# Editing a nanobody against an anti-sigma factor antagonist

A serine stands at the start of a helix in the target, an anti-sigma factor antagonist from Petrotogaceae. An aspartate precedes it, and beyond it lies a helical surface of hydrophobic and basic side chains, which a nanobody faces with its binding loops (CDR1, CDR2 and CDR3). All structures and changes in binding described here are computed, and none is confirmed by measurement.

Target sequence: MDFTVDFSEKDSYYLIKVEGEIDAYHSATFKQKVKEKFAEPKFTKFVIDMSAVSYIDSAGLGAVVSLLKEARNLNKELVLAGLQSQVRKIFEMTKLDKIVKIVDTVEEA

Starting nanobody: QLQLVESGGGLVQAGGSMRLSCAASRNIENLIMGWHRQAPGKQRELVAKILYRLTSYADSVKGRFTISRDNTKNTVYLQMNSLKVEDTAVYYCAAEDLQEIEYYWGQGTQVTVSS

In silico complex, binder last:
């Protein structure tokens, strides 16, 4: 299964759709591609649709933390949407759910 | 602030084992702890990370290296088995503070694997 990151523009925010595994192999690409989109000027809100992310490890979590730091430095809002149950449990176990905004669906962002 | 001090590096024969330690100046329980390495003429690369029981390894070290931590000693370890000449590098301890979103690096320890 290929790892993909797709960007699109919605009515009031930018949507970033991620597919695959966010692990040691993919985490640098994930981080780089999302950071590149922070330069987009129209909106300050970025929603990462993670509904097709099947796996994340500690390298992937580090990438999320790096993105949150970058977003805060740039006065951008970062929201994660659609975490699969196994991924959601990892965010809860590591307490990242307390520092990053997580919603059940992109529509709720 | 967080200070990280690596130890345990040195010279080892190919096929051998070595254990690196990284002592932190404060509690590491909620930090992403990790090891990176930089071989001569190459860019620094991730070796392993750990947060609670969740680990991650570079493909080049899977099955040979194990990251672990002892929160009561504020110490993270890298057990390196079946060492190869290509494992020769300066190994750096790193920490990522989830609450403050800060990054910390140690000064590194040399690992040299001789054939």

Residues are numbered sequentially along each chain, without an antibody numbering scheme. Every edit is in the binder, and each variant is compared with the parent sequence, the best design up to that point.

## Lys96 and Thr98

Lysine in place of Glu96, with threonine in place of Leu98, leaves the nanobody a weaker predicted binder. In the parent's CDR3, Glu96 only grazes target Gly62, while Leu98 rests against target Val65 and Leu96. The variant cannot be placed reliably on the target, and either the charge reversal or the loss of hydrophobic surface could be responsible.

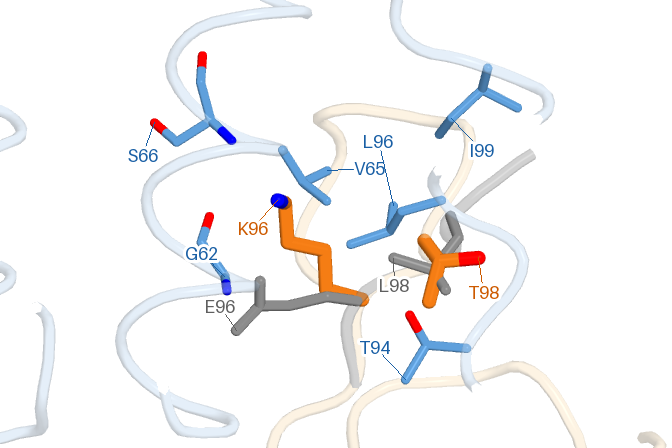
Lys96 and Thr98 laid onto the parent's pose near target Gly62, Val65 and Leu96, with old side chains gray, new ones orange and target residues blue. The close-ups each come from a single predicted structure, whose polar contacts are dashed; some don't hold up in repeat predictions, and the text doesn't count them.

## Trp98

Tryptophan in place of Leu98 renders the modelled binder less sticky toward the target. Leucine's fit against target Val65 and Leu96 gives way to an uncertain binding geometry. Both side chains are hydrophobic, so the likely difficulty is the size and shape of the rigid indole ring.

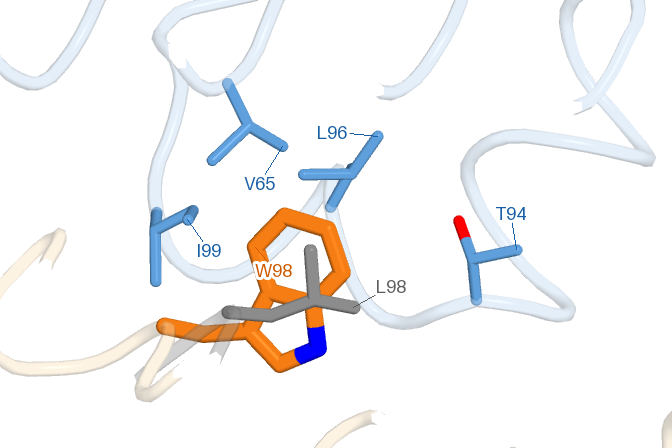
Tryptophan in place of Leu98, beside target Val65, Thr94, Leu96 and Ile99.

## Asn55 and His56

Asparagine in place of Thr55, with histidine in place of Ser56, is expected to weaken the complex. Thr55 sits at the margin of the CDR2 interface, but Ser56 hydrogen-bonds to target Asp57 and, through its own backbone, to target Ser58. A ring might crowd this close polar fit, although no dependable structure emerges to show it.

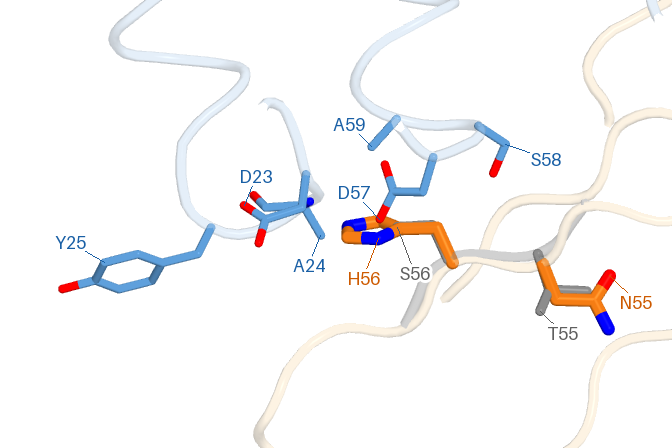
Asn55 and His56 laid onto the parent's pose near target Asp57, Ser58 and Ala59.

## Asn49 and Ile51

Per the model, asparagine in place of Lys49, with isoleucine in place of Leu51, probably boosts affinity greatly. In CDR2, Lys49 lies against target Ser58, the serine at the helix start, and Ala59, with its backbone hydrogen-bonded to the serine. Asn49 keeps that bond and adds side-chain hydrogen bonds to Ser58 and the backbone of Ala59. A short amide plausibly suits the exposed polar groups of a helix's first turn.

Ile51 touches target Thr94, as leucine does. Elsewhere, binder Leu54 reaches target Ile90, binder Gln99 bonds to the backbone of target Lys95, and binder Ile101 gains target Ile99 while losing its backbone bond to target Lys69. The edits share the credit, and both enter the parent sequence.

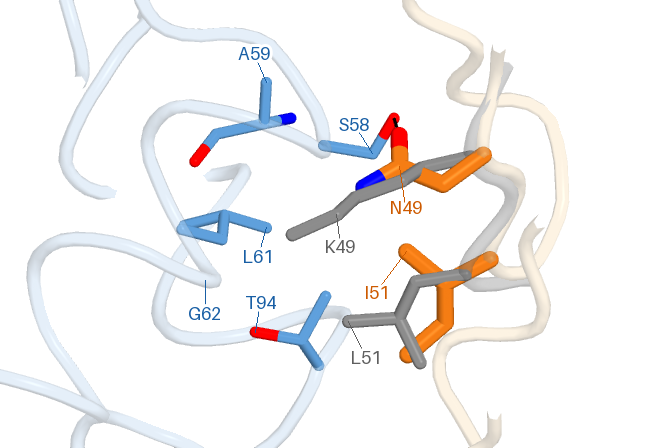
Asn49 and Ile51 beside target Ser58, Ala59 and Thr94.

## Leu51 and Met56

What leucine in place of Ile51 and methionine in place of Ser56 do to predicted binding is weaken it sharply. No reliable arrangement of the complex results. The starting design docks with Leu51, so suspicion falls on Met56, which is longer than serine and has no hydroxyl to offer target Asp57.

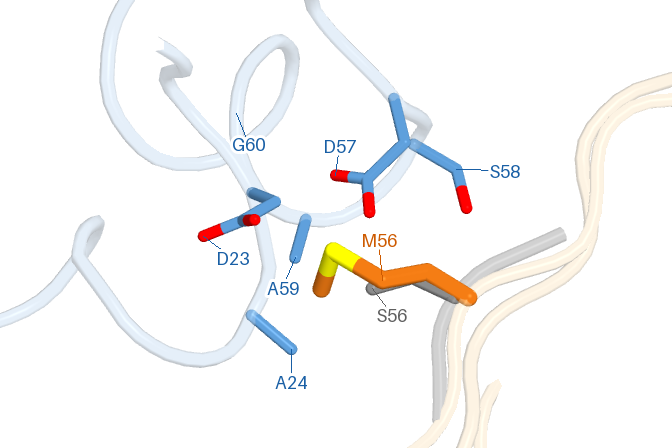
Methionine in place of Ser56, laid onto the parent's pose near target Asp57, Ser58 and Ala59.

## Tyr49 and Val98

Tyrosine in place of Asn49, with valine in place of Leu98, leaves a far weaker binder in the prediction. The nanobody docks differently. Position 49 abandons its hydrogen bonds to target Ser58 and Ala59 to lie against Val65 and Lys69, while position 98 moves from target Val65 to Leu68 and Arg72. The ring may be too large for the helix start, though valine could contribute too.

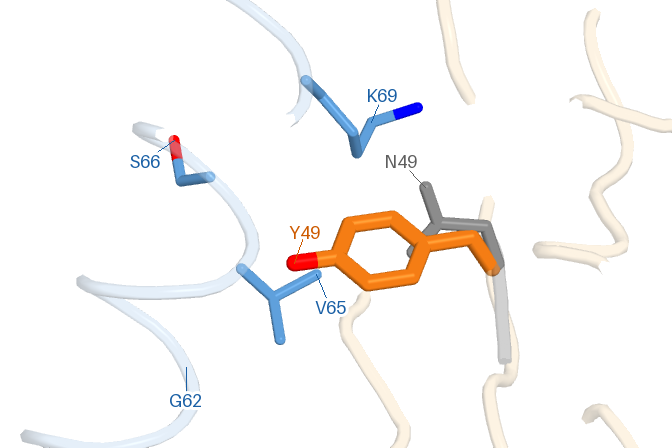
Tyrosine in place of Asn49 near target Val65 and Lys69, with the old binder laid onto the new pose.

## Trp32 and Asn57

Tryptophan in place of Ile32, with asparagine in place of Tyr57, renders the modelled binder much less sticky. In the parent, Ile32 of CDR1 leans on target Leu61, and Tyr57 of CDR2 only brushes target Ala24. Tryptophan may lack room against the helix, but the variant's position is too uncertain to tell.

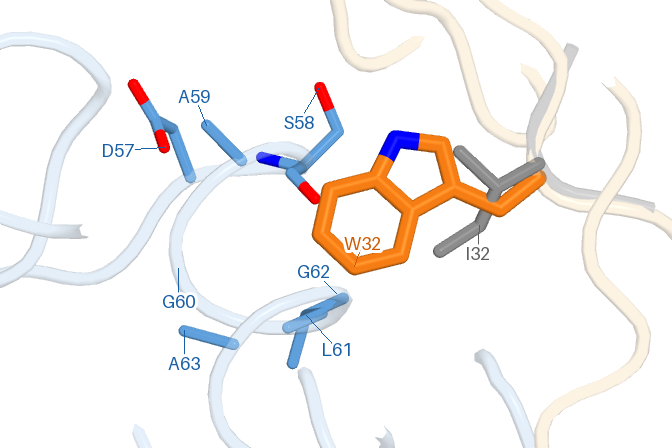
Tryptophan in place of Ile32, laid onto the parent's pose near target Ser58, Leu61 and Gly62.

## Lys49 and Leu52

Lysine in place of Asn49, with leucine in place of Tyr52, is expected to weaken the complex. Lysine gives up the amide's bonds to target Ser58 and Ala59. Tyr52 in CDR2 covers target Met93 and Thr94, whereas leucine here reaches only Met93. Binder Ser56 also shifts its side-chain bonding from target Asp57 to Ser58 and the Ala59 backbone, apparently without making up for these losses.

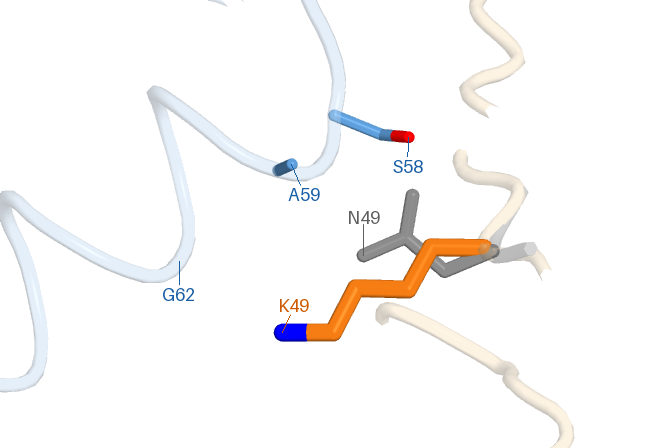
Lysine in place of Asn49, beside target Ser58, Ala59 and Gly62.

## Phe52 and Ala96

Per the model, phenylalanine in place of Tyr52, with alanine in place of Glu96, probably lowers affinity steeply. The first edit removes only a hydroxyl from the ring lying on target Met93 and Thr94. The second trims a side chain that hardly meets target Gly62 and Val65. The variant has no trustworthy docked structure, and the parent's contacts do not explain so large a loss.

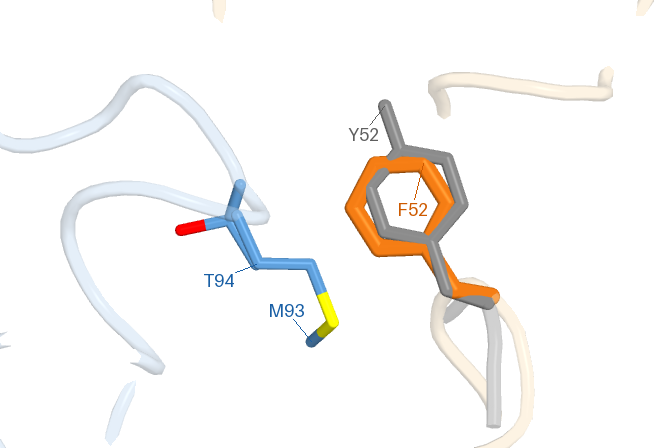
Phenylalanine in place of Tyr52, laid onto the parent's pose beside target Met93 and Thr94.

## Tyr32 and Tyr98

The computed effect of tyrosine in place of both Ile32 and Leu98 is to weaken binding greatly. The parent's aliphatic side chains meet target Leu61 and Val65, respectively, a turn apart on the helix. With rings at both positions, no clear binding mode appears. Excess bulk is a reasonable inference, consistent with Trp98.

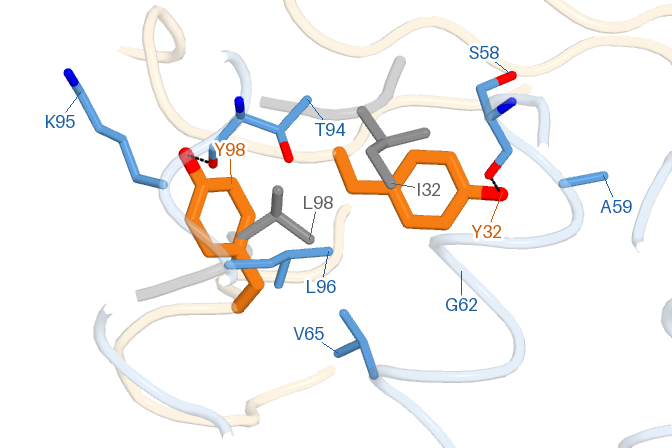
Tyr32 and Tyr98 near target Ser58, Gly62, Val65 and Leu96.

## Leu32 and Leu101

Leucine in place of both Ile32 and Ile101 leaves the nanobody a stronger predicted binder. Position 32 lets go of target Leu61 and only skims Ser58 and Gly62. In CDR3, Leu101 stays against target Leu68, Lys69 and Arg72, loses target Val65 and Ile99, and gains a hydrogen bond from its own backbone to Lys69.

Moving the side-chain branch away from the backbone may let the loop settle better, though the contacts explain the gain only partly. Both edits are carried forward.

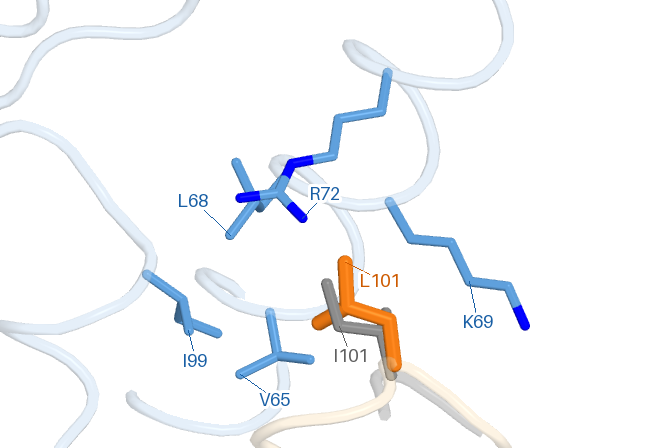
Leucine in place of Ile101, beside target Leu68, Lys69 and Arg72.

## Leu52 and Phe101

Leucine in place of Tyr52, with phenylalanine in place of Leu101, renders the modelled binder about as sticky as before. Leu52 this time reaches both target Met93 and Thr94. Phe101 keeps leucine's contacts and adds target Val65 and Ile99. Meanwhile, binder Asn49 loses its bond to the backbone of target Ser58, and binder Glu96 leaves target Val65. Gains and losses may cancel, and the parent sequence stays.

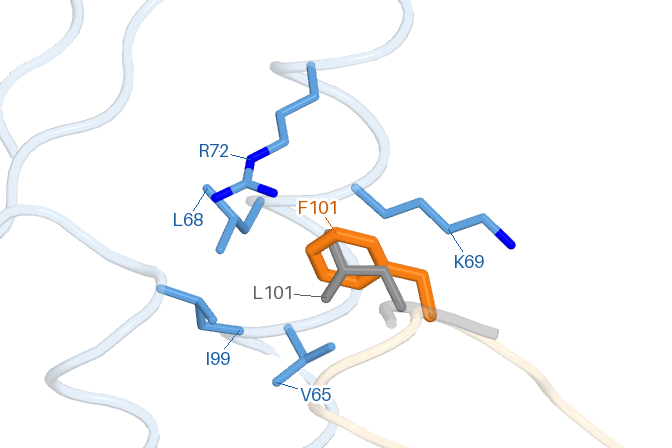
Phenylalanine in place of Leu101, among target Val65, Leu68, Lys69, Arg72 and Ile99.

## Glu52 and Met96

Glutamate in place of Tyr52, with methionine in place of Glu96, is expected to weaken the complex. Glu52 keeps target Met93 but loses Thr94, while Met96 touches target Val65 as glutamate does. Binder Glu102 gains a salt bridge to target Lys69, and binder Asn49 loses its bond to the backbone of target Ser58. Placing a charge against the target's nonpolar methionine may be part of the cost.

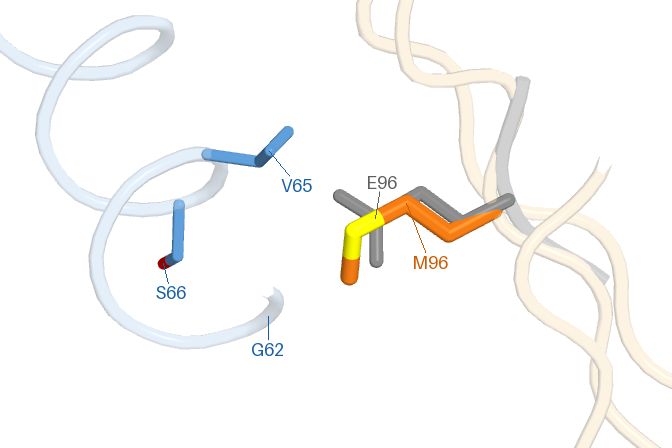
Methionine in place of Glu96, near target Gly62, Val65 and Ser66.

## Ile49 and Val98

Per the model, isoleucine in place of Asn49, with valine in place of Leu98, probably lowers affinity by a wide margin. The variant finds no convincing seat on the target. Isoleucine cannot form the amide's hydrogen bonds to target Ser58 and Ala59, and valine has less reach toward target Val65 and Leu96, so both loops may lose their hold.

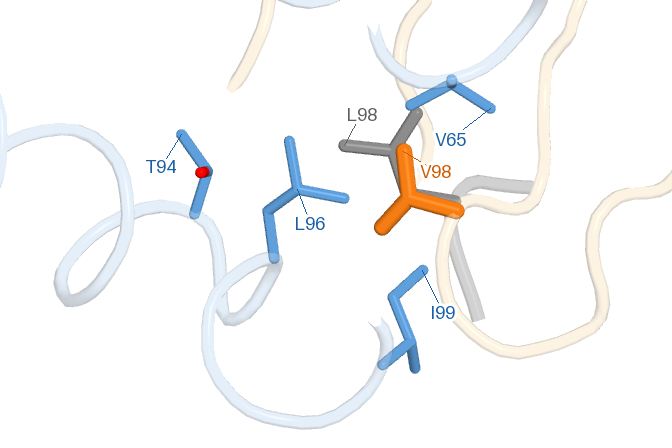
Valine in place of Leu98, near target Val65 and Leu96.

## Ile98

What isoleucine in place of Leu98 does to predicted binding is strengthen it. Either isomer sits against target Val65 and Leu96, and elsewhere binder Glu96 eases away from Val65. The contacts offer no clear explanation, though isoleucine's branching may match this hydrophobic patch more closely. Ile98 joins the parent sequence.

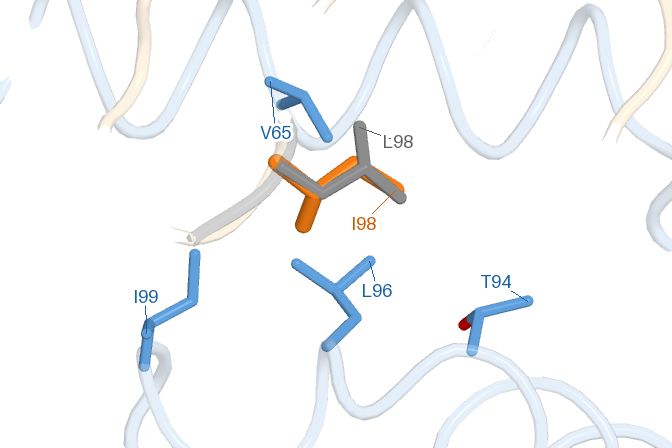
Isoleucine in place of Leu98, beside target Val65, Thr94, Leu96 and Ile99.

## Leu57

Leucine in place of Tyr57 leaves a roughly equal binder in the prediction. Old and new side chains alike make only glancing contact with target Ala24, in a loop at the edge of the site. The ring therefore seems to add little, and the parent sequence keeps its tyrosine.

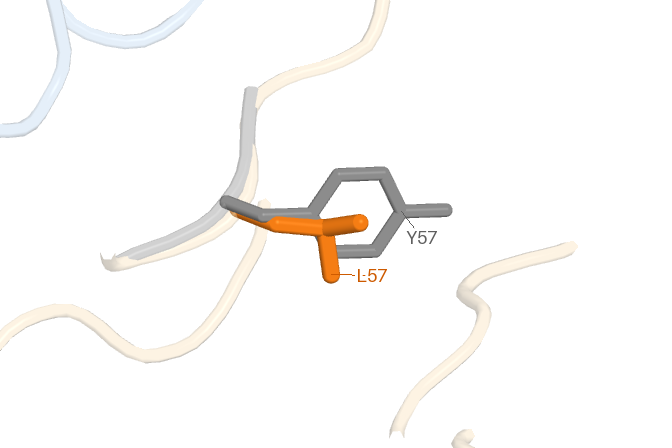
Leucine in place of Tyr57, with no target residue near enough to draw.

## Leu56 and Thr96

Leucine in place of Ser56, with threonine in place of Glu96, renders the modelled binder far less sticky. Ser56 nestles against target Asp57, Ser58 and Ala59, whereas Glu96 has little contact with the target. The variant's geometry is unresolved, but a larger side chain that cannot bond to Asp57 is a plausible cause. A cost from losing Glu96 cannot be excluded.

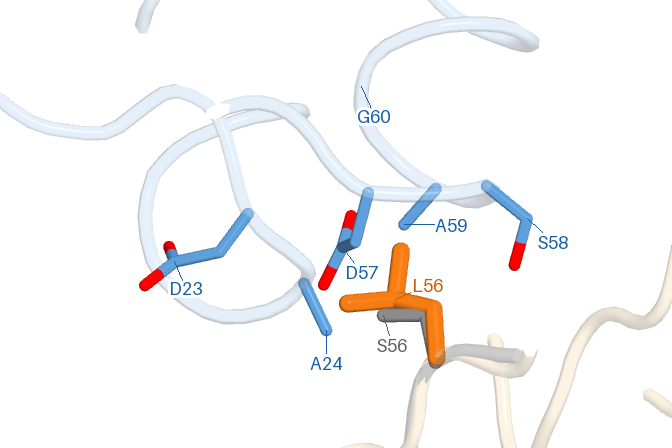
Leucine in place of Ser56, laid onto the parent's pose near target Asp57, Ser58 and Ala59.

## Tyr54 and Tyr56

Tyrosine in place of both Leu54 and Ser56 is expected to weaken the complex severely. Leu54 in CDR2 fits among target Asp57, Ser58, Leu61 and Ile90, next to the hydrogen bonds made by binder Ser56. The added rings probably overfill this snug region, although there is no reliable structure of the variant complex to check.

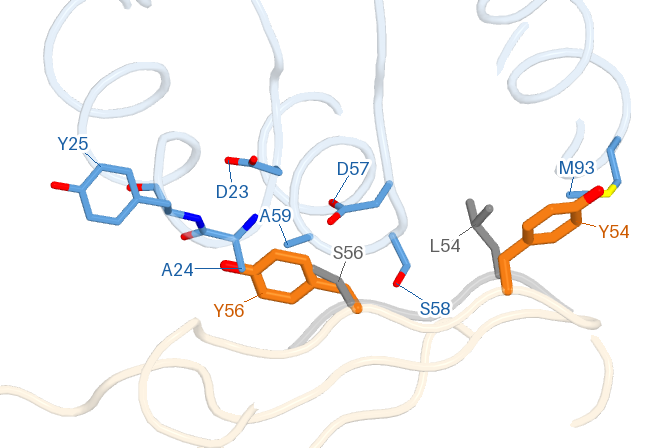
Tyr54 and Tyr56 laid onto the parent's pose near target Tyr25, Asp57, Ser58 and Met93.

## Asp101

Per the model, aspartate in place of Leu101 probably lowers affinity greatly. Aspartate forms a salt bridge with target Lys69, but gives up the backbone bond to it and leucine's contacts with target Leu68, Arg72 and Ile99. Farther away, binder Leu46 leaves target Ala59, and binder Asn49 loses its bonds to the backbone of target Ser58 and Ala59.

Lysine and arginine have long hydrocarbon stems, so a patch that looks positively charged can also serve as a hydrophobic surface. That role appears to matter more here.

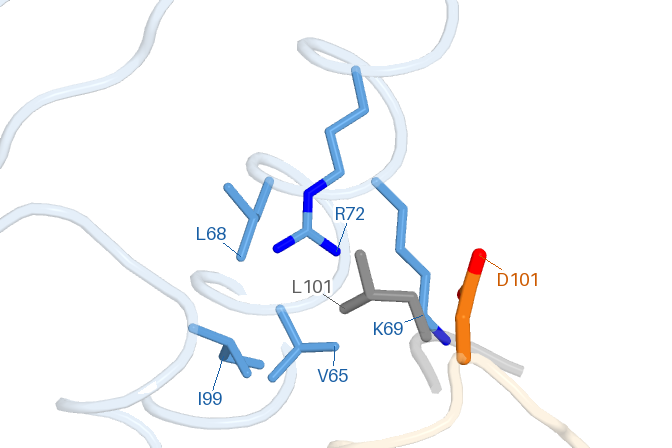
Aspartate in place of Leu101, beside target Leu68, Lys69, Arg72 and Ile99.

## The best design and what the target wants

The best design of the series carries Leu32, Asn49, Ile51, Ile98 and Leu101. It is predicted to bind far better than the start, and its interface is modelled with confidence.

Final sequence: QLQLVESGGGLVQAGGSMRLSCAASRNIENLLMGWHRQAPGKQRELVANIIYRLTSYADSVKGRFTISRDNTKNTVYLQMNSLKVEDTAVYYCAAEDIQELEYYWGQGTQVTVSS

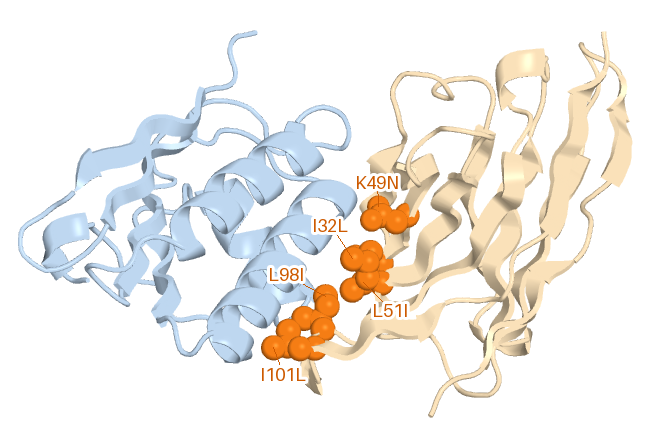
The whole final complex, with the target pale blue, the binder pale orange and side chains that differ from the start as orange spheres.

Around target Asp57, Ser58 and Ala59, the predictions favor compact hydrogen-bonding side chains, Asn49 and Ser56 in the binder. Every variant that replaces either fares worse, though always alongside another edit. Beside them, binder Ile51, Tyr52 and Leu54 supply nonpolar cover for target Leu61, Ile90, Met93 and Thr94.

Along the helix, the predictions favor a medium-sized aliphatic residue at binder position 98, preferably isoleucine, against target Val65 and Leu96. They favor a hydrophobic residue at position 101, against target Leu68, Lys69 and Arg72: leucine serves, and phenylalanine is tolerated in the company of Leu52. Binder Gln99 and Tyr103 add hydrogen bonds to the target backbone at Lys95 and Ser66, while binder position 57 accepts leucine as readily as tyrosine.

The clearest things to avoid in the binder are tryptophan at 98 and aspartate at 101. Paired edits also argue, less directly, against aromatic rings at 32, 49 and 54, larger side chains at 56, a negative charge at 52, and replacing Glu96 merely because it makes little contact.